# Swap by swap: a nanobody against an HNH endonuclease

The target here is an HNH endonuclease from an unclassified Mesorhizobium, and the sequence shown may be only one domain of it. HNH endonucleases are a family of enzymes that cut DNA. The binder is a nanobody of 121 residues, a single antibody domain that reaches its target mostly through three loops, CDR1 to CDR3.

The target sequence is: MPDTEGKMSPEEQKKAIDWLNRKAPNMVCPACKHSSFAIVEHILTPQIHYGGSIIMGGPNYPQFMVVCNNCSHMLTFSAIASGVIPKDPSDGK

The site is mixed in character. One helical stretch, from Pro10 to Arg22, offers charged and polar residues (Glu11, Gln13, Lys14, Asp18, Asn21) with Ile17 and Leu20 among them. Next to it lies a greasier strand, Phe37 to Val40, with Val67 close by. Loops add Pro25 to Met27, Ser35, Ser36, Glu41 and Asn69.

The starting nanobody is: QVQLVESGGGLVQAGGSLRLSCAASGFTISDSYSAWYRQAPGKEREWVAAIYDDDGDTRYADSVKGRFTISRDNAKNTVYLQMNSLKPEDTAVYYCNVWVLSEDGYLHNYWGQGTQVTVSA

Co-folded model of the target and the binder:
Amino acid sequence: MPDTEGKMSPEEQKKAIDWLNRKAPNMVCPACKHSSFAIVEHILTPQIHYGGSIIMGGPNYPQFMVVCNNCSHMLTFSAIASGVIPKDPSDGK
Amino acid sequence: QVQLVESGGGLVQAGGSLRLSCAASGFTISDSYSAWYRQAPGKEREWVAAIYDDDGDTRYADSVKGRFTISRDNAKNTVYLQMNSLKPEDTAVYYCNVWVLSEDGYLHNYWGQGTQVTVSA
């Protein structure tokens, strides 16, 4: 699990790098076509739109983010589906 | 300044062995996630092997499992790729690649310039 600041642990960082090595060994930026990237150390979670309200404790979709070093285009990948973090036991209803 | 310098490539007969080295400077190799990639003429670059931080966890592409071994020597700040039972299809330029966490909150990716491995039939 990420720490209290939302940073990936060393093990989560390994899983993100391993996943990219296996799934995207020739990744190019879709905007500028350069192939140099950095990974943001935090896990990001977009807020679900509840008709103008913010509700805590509901479903979430954690993501890890990869940034193009040339043009700053941001790519996100599911942190759960990629296996970087474990599925939340409370993600049911 | 981060630098990666590969060495140890060359010409070898099929069935032979080579050990590639990637000497790192500007960061501590044990704090990084290191990998080897290769690119044959006319082909896309492919991942070969990785070694992850101090726990020594390693991963290999299916095409090299059982023949190649990634390791590191923290005292020499160097990552190695031991390549045994070499085949002509292993002919490629081999690249060292690392991911290093920096104080700016990013894992940065660095590449070496590559070393040629040629395996003759």

Numbering runs straight along each chain, so it won't match the usual antibody schemes. Every structure and every binding result below came out of a model; none was measured at the bench. Each variant is compared with the reference, meaning the best design so far.

## Phenylalanine in place of Asp53

This swap was predicted to make the binder less potent than the reference, so the reference stayed as it was. Asp53 sits in CDR2, where it made only slight contact with the target's Pro10 and Lys14. The model found no reliable placement for the phenylalanine. One likely factor is charge: the swap removed a negative side chain from the neighbourhood of a target lysine and put a greasy ring there instead.

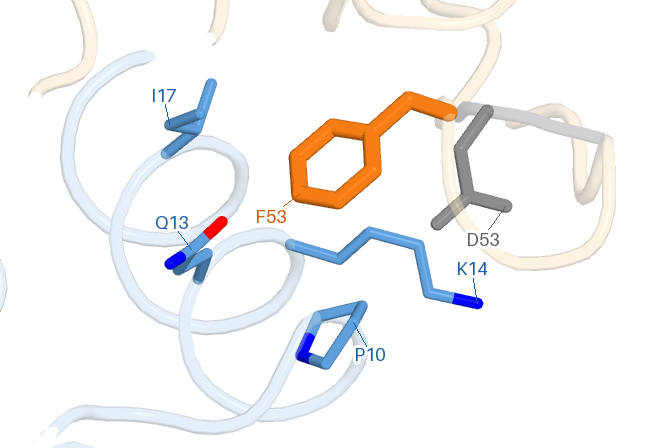
Phenylalanine in place of Asp53, laid onto the earlier design's pose, near the target's Pro10, Gln13, Lys14 and Ile17; the old side chain is gray, the new one orange and the target's residues blue. In every panel, a dashed line is a polar contact in that particular model; the text counts only contacts that most of the models share.

## Arginine in place of Tyr106

The binder was changed by putting arginine at position 106 in CDR3, and the predicted consequence for binding was impairment. The reference was kept. Tyr106 had rested against the target's Ala38, Val40 and Val67, all small and nonpolar. The arginine had no pose the model could trust. A positive charge is probably a poor match for that greasy patch.

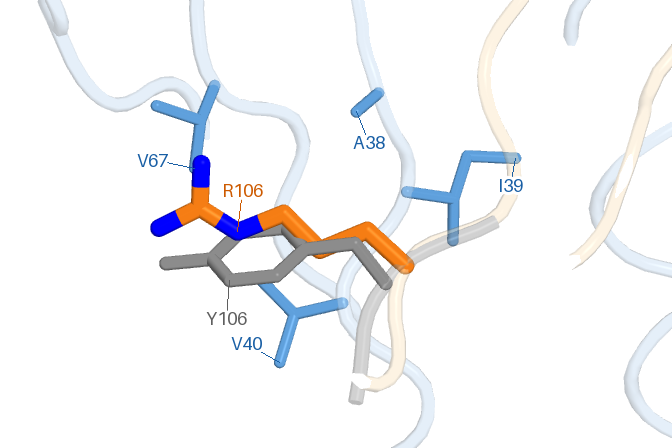
Arginine in place of Tyr106, with the target's Ala38, Ile39, Val40 and Val67.

## Lysine in place of Leu101

The sequence containing this swap was predicted to bind the target far more tightly, and it became the new reference. Leu101, in CDR3, had packed against the target's Glu41. Lys101 touched Glu41 and Gln13 only lightly, and no salt bridge was modelled.

Other contacts shifted too. The binder's Arg45 gained a hydrogen bond to the backbone of the target's Pro25, and Tyr52 gained one to the backbone of Asp18. Tyr33 lost its bond to the backbone of Pro10, and Tyr106 no longer packed on Val67. A positive side chain suits the surroundings of an acidic residue better than a greasy one does, which may be part of the reason, but the contacts don't fully account for so large a gain.

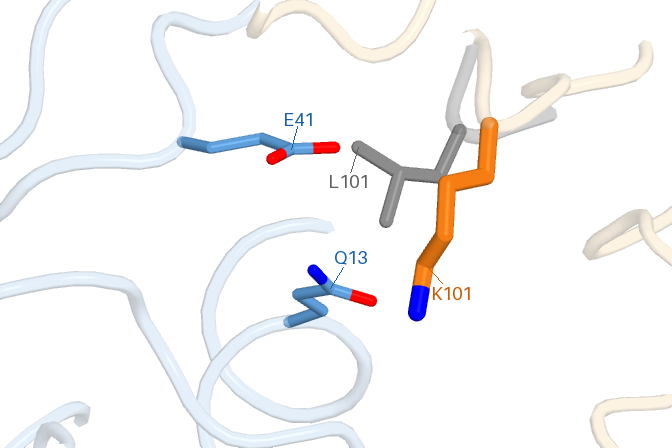
Lysine in place of Leu101, with the target's Gln13 and Glu41.

## Tryptophan in place of Ala50

Per the model, binding after this swap moved sharply downward relative to the reference, which was retained. Ala50 is a small CDR2 residue that just grazed the target's Asn21. Trp50 did find a partner, packing on the target's Lys14, and the binder's Asp55 formed a salt bridge with that same lysine. Against this, Tyr33 lost its hydrogen bond to and packing on Gln13, and Trp47 lost its packing on Arg22. The likeliest reading is that so bulky a side chain disturbed its neighbours at more cost than its own contact repaid.

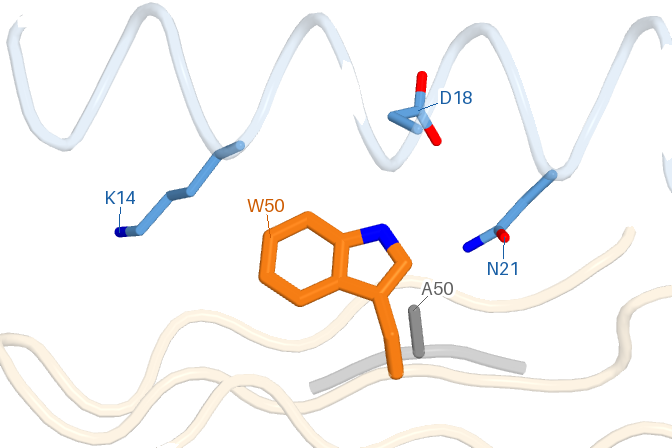
Tryptophan in place of Ala50, with the target's Lys14, Asp18 and Asn21.

## Glutamine in place of Trp99

This variant was predicted to be far less potent than the reference, and it was not carried forward. Trp99, in CDR3, had lain against five target residues: Ile17, Leu20, Phe37, Ala38 and Ile39. That is the greasiest part of the site. No dependable position emerged for the glutamine, which is smaller and polar, and so presumably a weak substitute there.

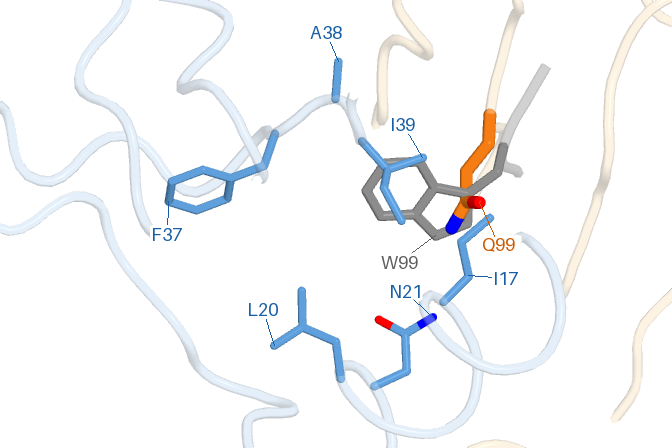
Glutamine in place of Trp99, with the target's Ile17, Leu20, Asn21, Phe37, Ala38 and Ile39.

## Phenylalanine in place of Trp99

The binder was changed at the same position, this time to another aromatic residue, and the predicted effect was severe impairment. The reference did not change. Phe99 faced the same five target residues that Trp99 had covered, yet its placement was again uncertain. Since phenylalanine is both aromatic and nonpolar, those traits alone don't seem to be enough; the tryptophan's greater size probably matters.

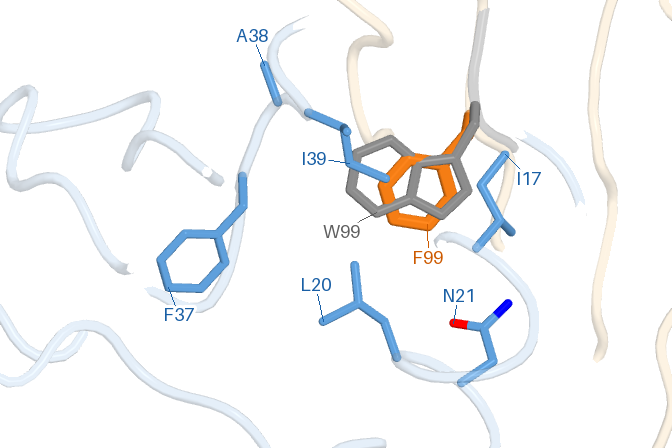
Phenylalanine in place of Trp99, with the target's Ile17, Leu20, Asn21, Phe37, Ala38 and Ile39.

## Threonine in place of Ala35

The sequence containing this swap was predicted to bind with about the same tightness, so the reference stood. Ala35 is at the CDR1 end of the binder and made only marginal contact with the target's Asn21. Thr35 did the same. With so little contact before or after, a flat result is unsurprising.

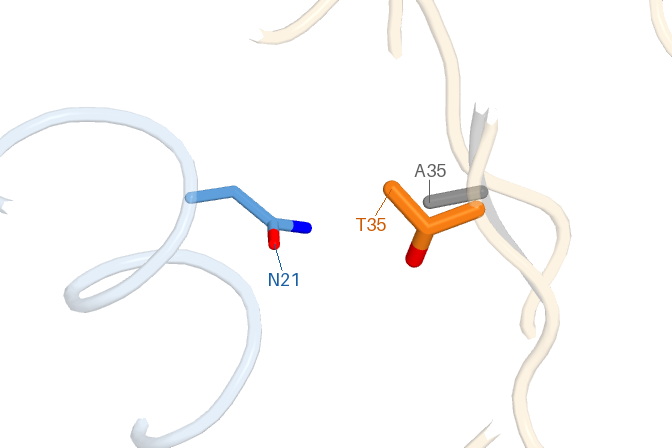
Threonine in place of Ala35, with the target's Asn21.

## Isoleucine in place of Trp99

Per the model, binding moved steeply downward from the reference, which was kept. Isoleucine is nonpolar, like most of the target residues that Trp99 packed on, but it is much smaller and has no ring. The model could not place it with confidence. Greasiness without bulk was apparently not sufficient.

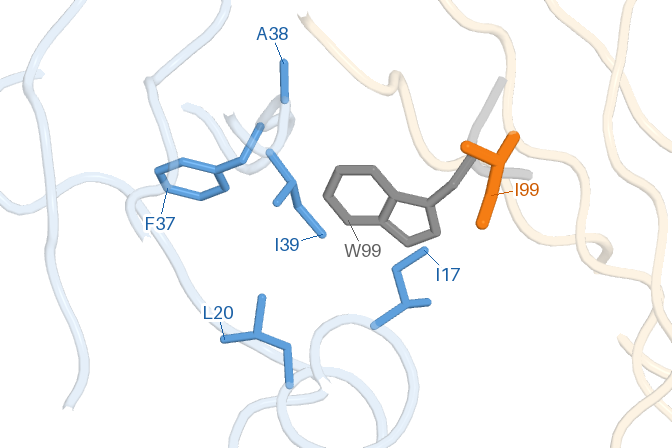
Isoleucine in place of Trp99, with the target's Ile17, Leu20, Phe37, Ala38 and Ile39.

## Methionine in place of Trp99

This swap was predicted to leave the binder far less potent than the reference, and it was dropped. Methionine is long, flexible and largely nonpolar, but it too lacked a trustworthy pose against Ile17, Leu20, Phe37, Ala38 and Ile39. It offers less surface than tryptophan, which fits the inference that size counts at this position.

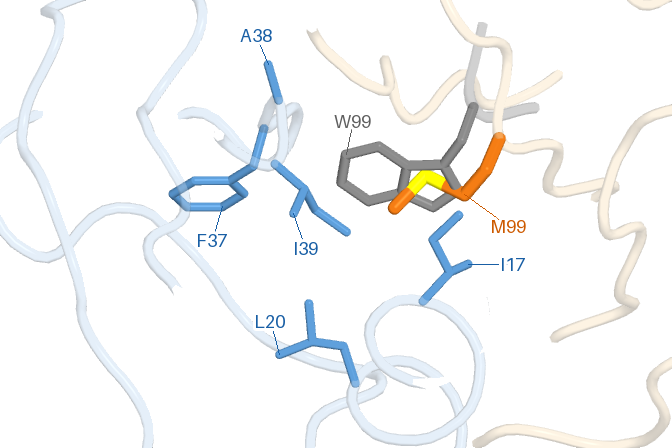
Methionine in place of Trp99, with the target's Ile17, Leu20, Phe37, Ala38 and Ile39.

## Glutamine in place of Asn109

The binder was changed late in CDR3, and the predicted effect was enhancement. This variant became the new reference, now carrying Lys101 and Gln109. Asn109 had bonded through its backbone to the target's Ser36 and to the backbone of Phe37. Gln109 kept both bonds, and its side chain added a hydrogen bond to the backbone of Phe37 and packing on that residue. The binder's Trp111 also came to pack on Ser36. Glutamine has the same amide group as asparagine on a longer side chain, and the extra reach probably helped.

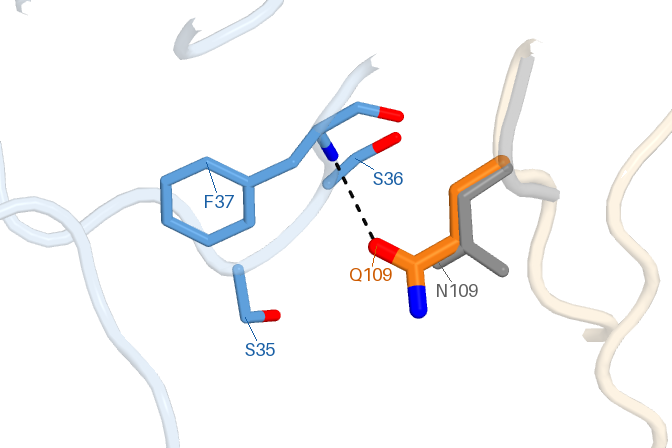
Glutamine in place of Asn109, with the target's Ser35, Ser36 and Phe37.

## Glutamine in place of Arg59

The sequence with Gln59 was predicted to bind about as tightly as the reference, which therefore stayed. Arg59, in CDR2, had packed on the target's Asp18 and formed a salt bridge with it. Gln59 gave that up and made a hydrogen bond to the target's Arg22 instead. One polar contact may roughly have stood in for the other.

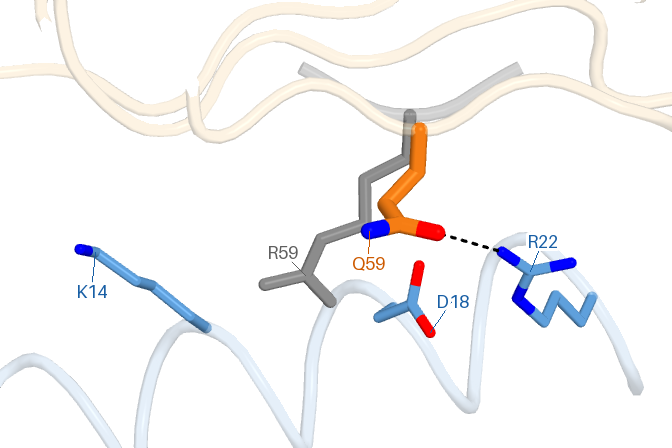
Glutamine in place of Arg59, with the target's Lys14, Asp18 and Arg22.

## Serine in place of Gln109

Per the model, binding after this swap moved downward relative to the reference, so Gln109 was kept. Ser109 held on to the backbone pairing with the target's Phe37 but lost the backbone bond to Ser36, along with the side chain's bond to and packing on Phe37. Nearby, Trp99 stopped packing on Leu20 and Trp111 on Ser36. Serine is probably too short to replace what glutamine did here.

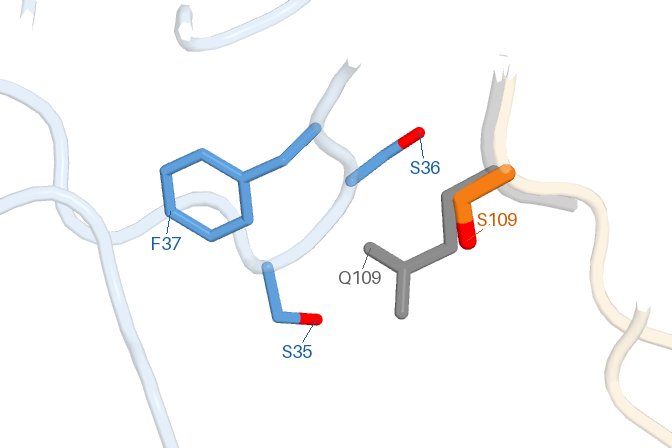
Serine in place of Gln109, with the target's Ser35, Ser36 and Phe37.

## Histidine in place of Arg59

This variant was predicted to be about as potent as the reference, which remained in place. His59 only skimmed the target's Asp18 and Arg22, so the salt bridge to Asp18 was gone with no clear replacement. The contacts alone would have suggested a loss; that none was predicted implies that this salt bridge contributes little.

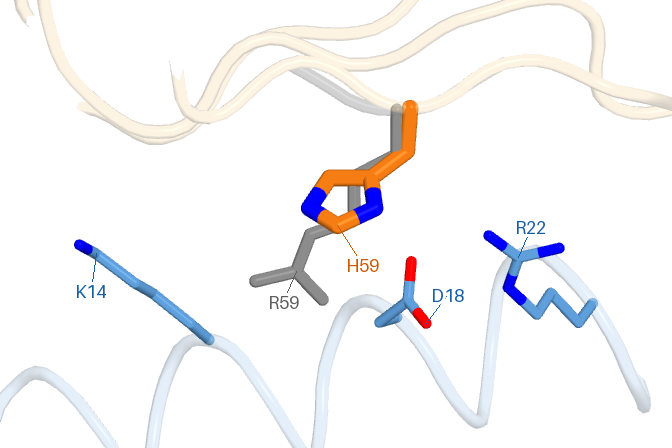
Histidine in place of Arg59, with the target's Lys14, Asp18 and Arg22.

## Arginine in place of His108

The binder was changed in CDR3, with no clear net effect predicted, and His108 was retained. Both side chains packed on the target's Ala38. Arg108 added a hydrogen bond to Asn69, the backbone of Gln109 gained another to the same residue, and Leu107 packed on Ile17. Why these additions brought no predicted benefit isn't evident from the contacts.

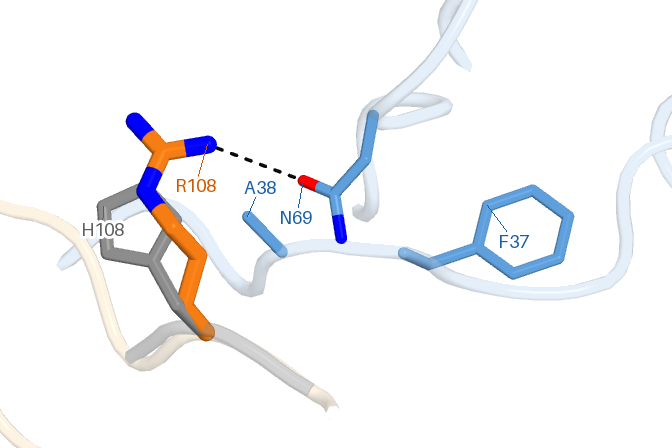
Arginine in place of His108, with the target's Phe37, Ala38 and Asn69.

## Glutamine in place of Tyr106

The sequence containing Gln106 was predicted to bind with much the same tightness, and the reference kept its tyrosine. Tyr106 had packed on the target's Ala38 and Val40; Gln106 kept only Val40. Some contacts elsewhere also dropped out: Tyr33 on Gln13, Tyr52 on Asp18, and the backbone pairing between Gly105 and Glu41. Glutamine is polar but uncharged, which may be why it was tolerated despite those losses.

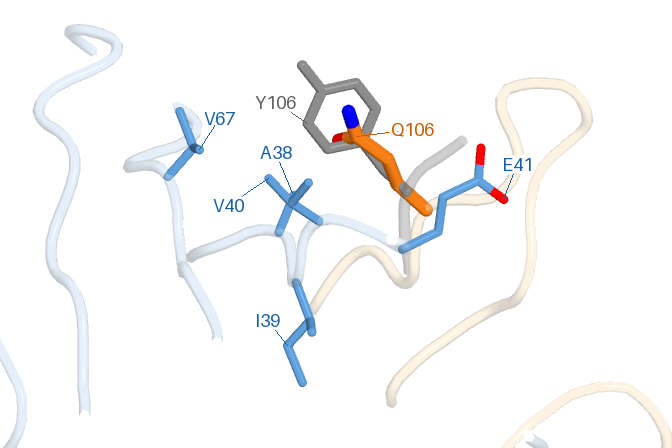
Glutamine in place of Tyr106, with the target's Ala38, Ile39, Val40, Glu41 and Val67.

## Threonine in place of Ser102

Per the model, binding moved neither up nor down to any clear degree, and Ser102 stayed. This CDR3 residue scarcely met the target's Glu41, and Thr102 was no different. The two side chains are both small and polar, so little change would be expected.

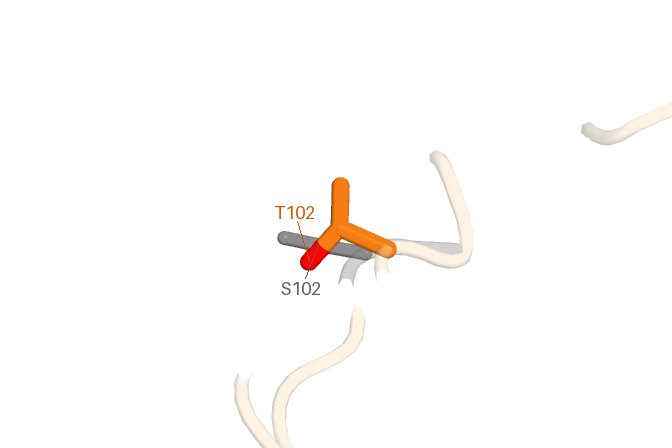
Threonine in place of Ser102, with no target residue close enough to be drawn.

## The final design

The best design overall was the one with two swaps, lysine in place of Leu101 and glutamine in place of Asn109. It was predicted to bind far better than the starting nanobody, with a confidently modelled interface.

The final sequence is: QVQLVESGGGLVQAGGSLRLSCAASGFTISDSYSAWYRQAPGKEREWVAAIYDDDGDTRYADSVKGRFTISRDNAKNTVYLQMNSLKPEDTAVYYCNVWVKSEDGYLHQYWGQGTQVTVSA

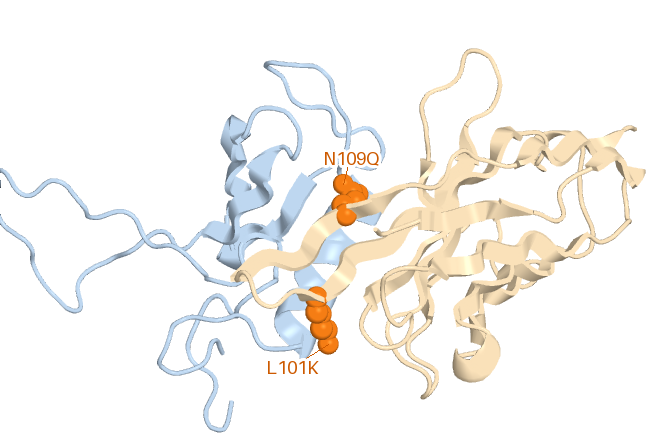
The whole final complex, with the target in pale blue, the binder in pale orange and the side chains that differ from the start as orange spheres.

## What this target wants from a binder

The predictions favor, above all, a tryptophan at position 99, set against the target's Ile17, Leu20, Phe37, Ala38 and Ile39. Glutamine, phenylalanine, isoleucine and methionine all fell far short there, so neither an aromatic ring nor greasiness was enough without tryptophan's size.

At position 109 they favor a side chain long enough to reach the target's Phe37 and able to hydrogen bond: glutamine came out ahead of both asparagine and serine. At position 101, near Glu41, lysine was strongly preferred to leucine. Positive charge is the plausible reason, though no other residue was tried to test it.

Charge did not help everywhere. Arginine at position 106, facing Ala38 and Val40, was predicted to hurt, while glutamine matched tyrosine. Those two were tried in different references, so the comparison is a loose one. In CDR2, the predictions favor keeping position 50 small and leaving the acidic Asp53 near Lys14, rather than placing large aromatic residues at either.

Positions 35, 59, 102 and 108 looked tolerant of the swaps tried, which leaves room to adjust them for other reasons. Tyr33, Tyr37, Tyr52 and Leu107 also make much of the modelled contact, but none of them was varied, so their importance remains an assumption.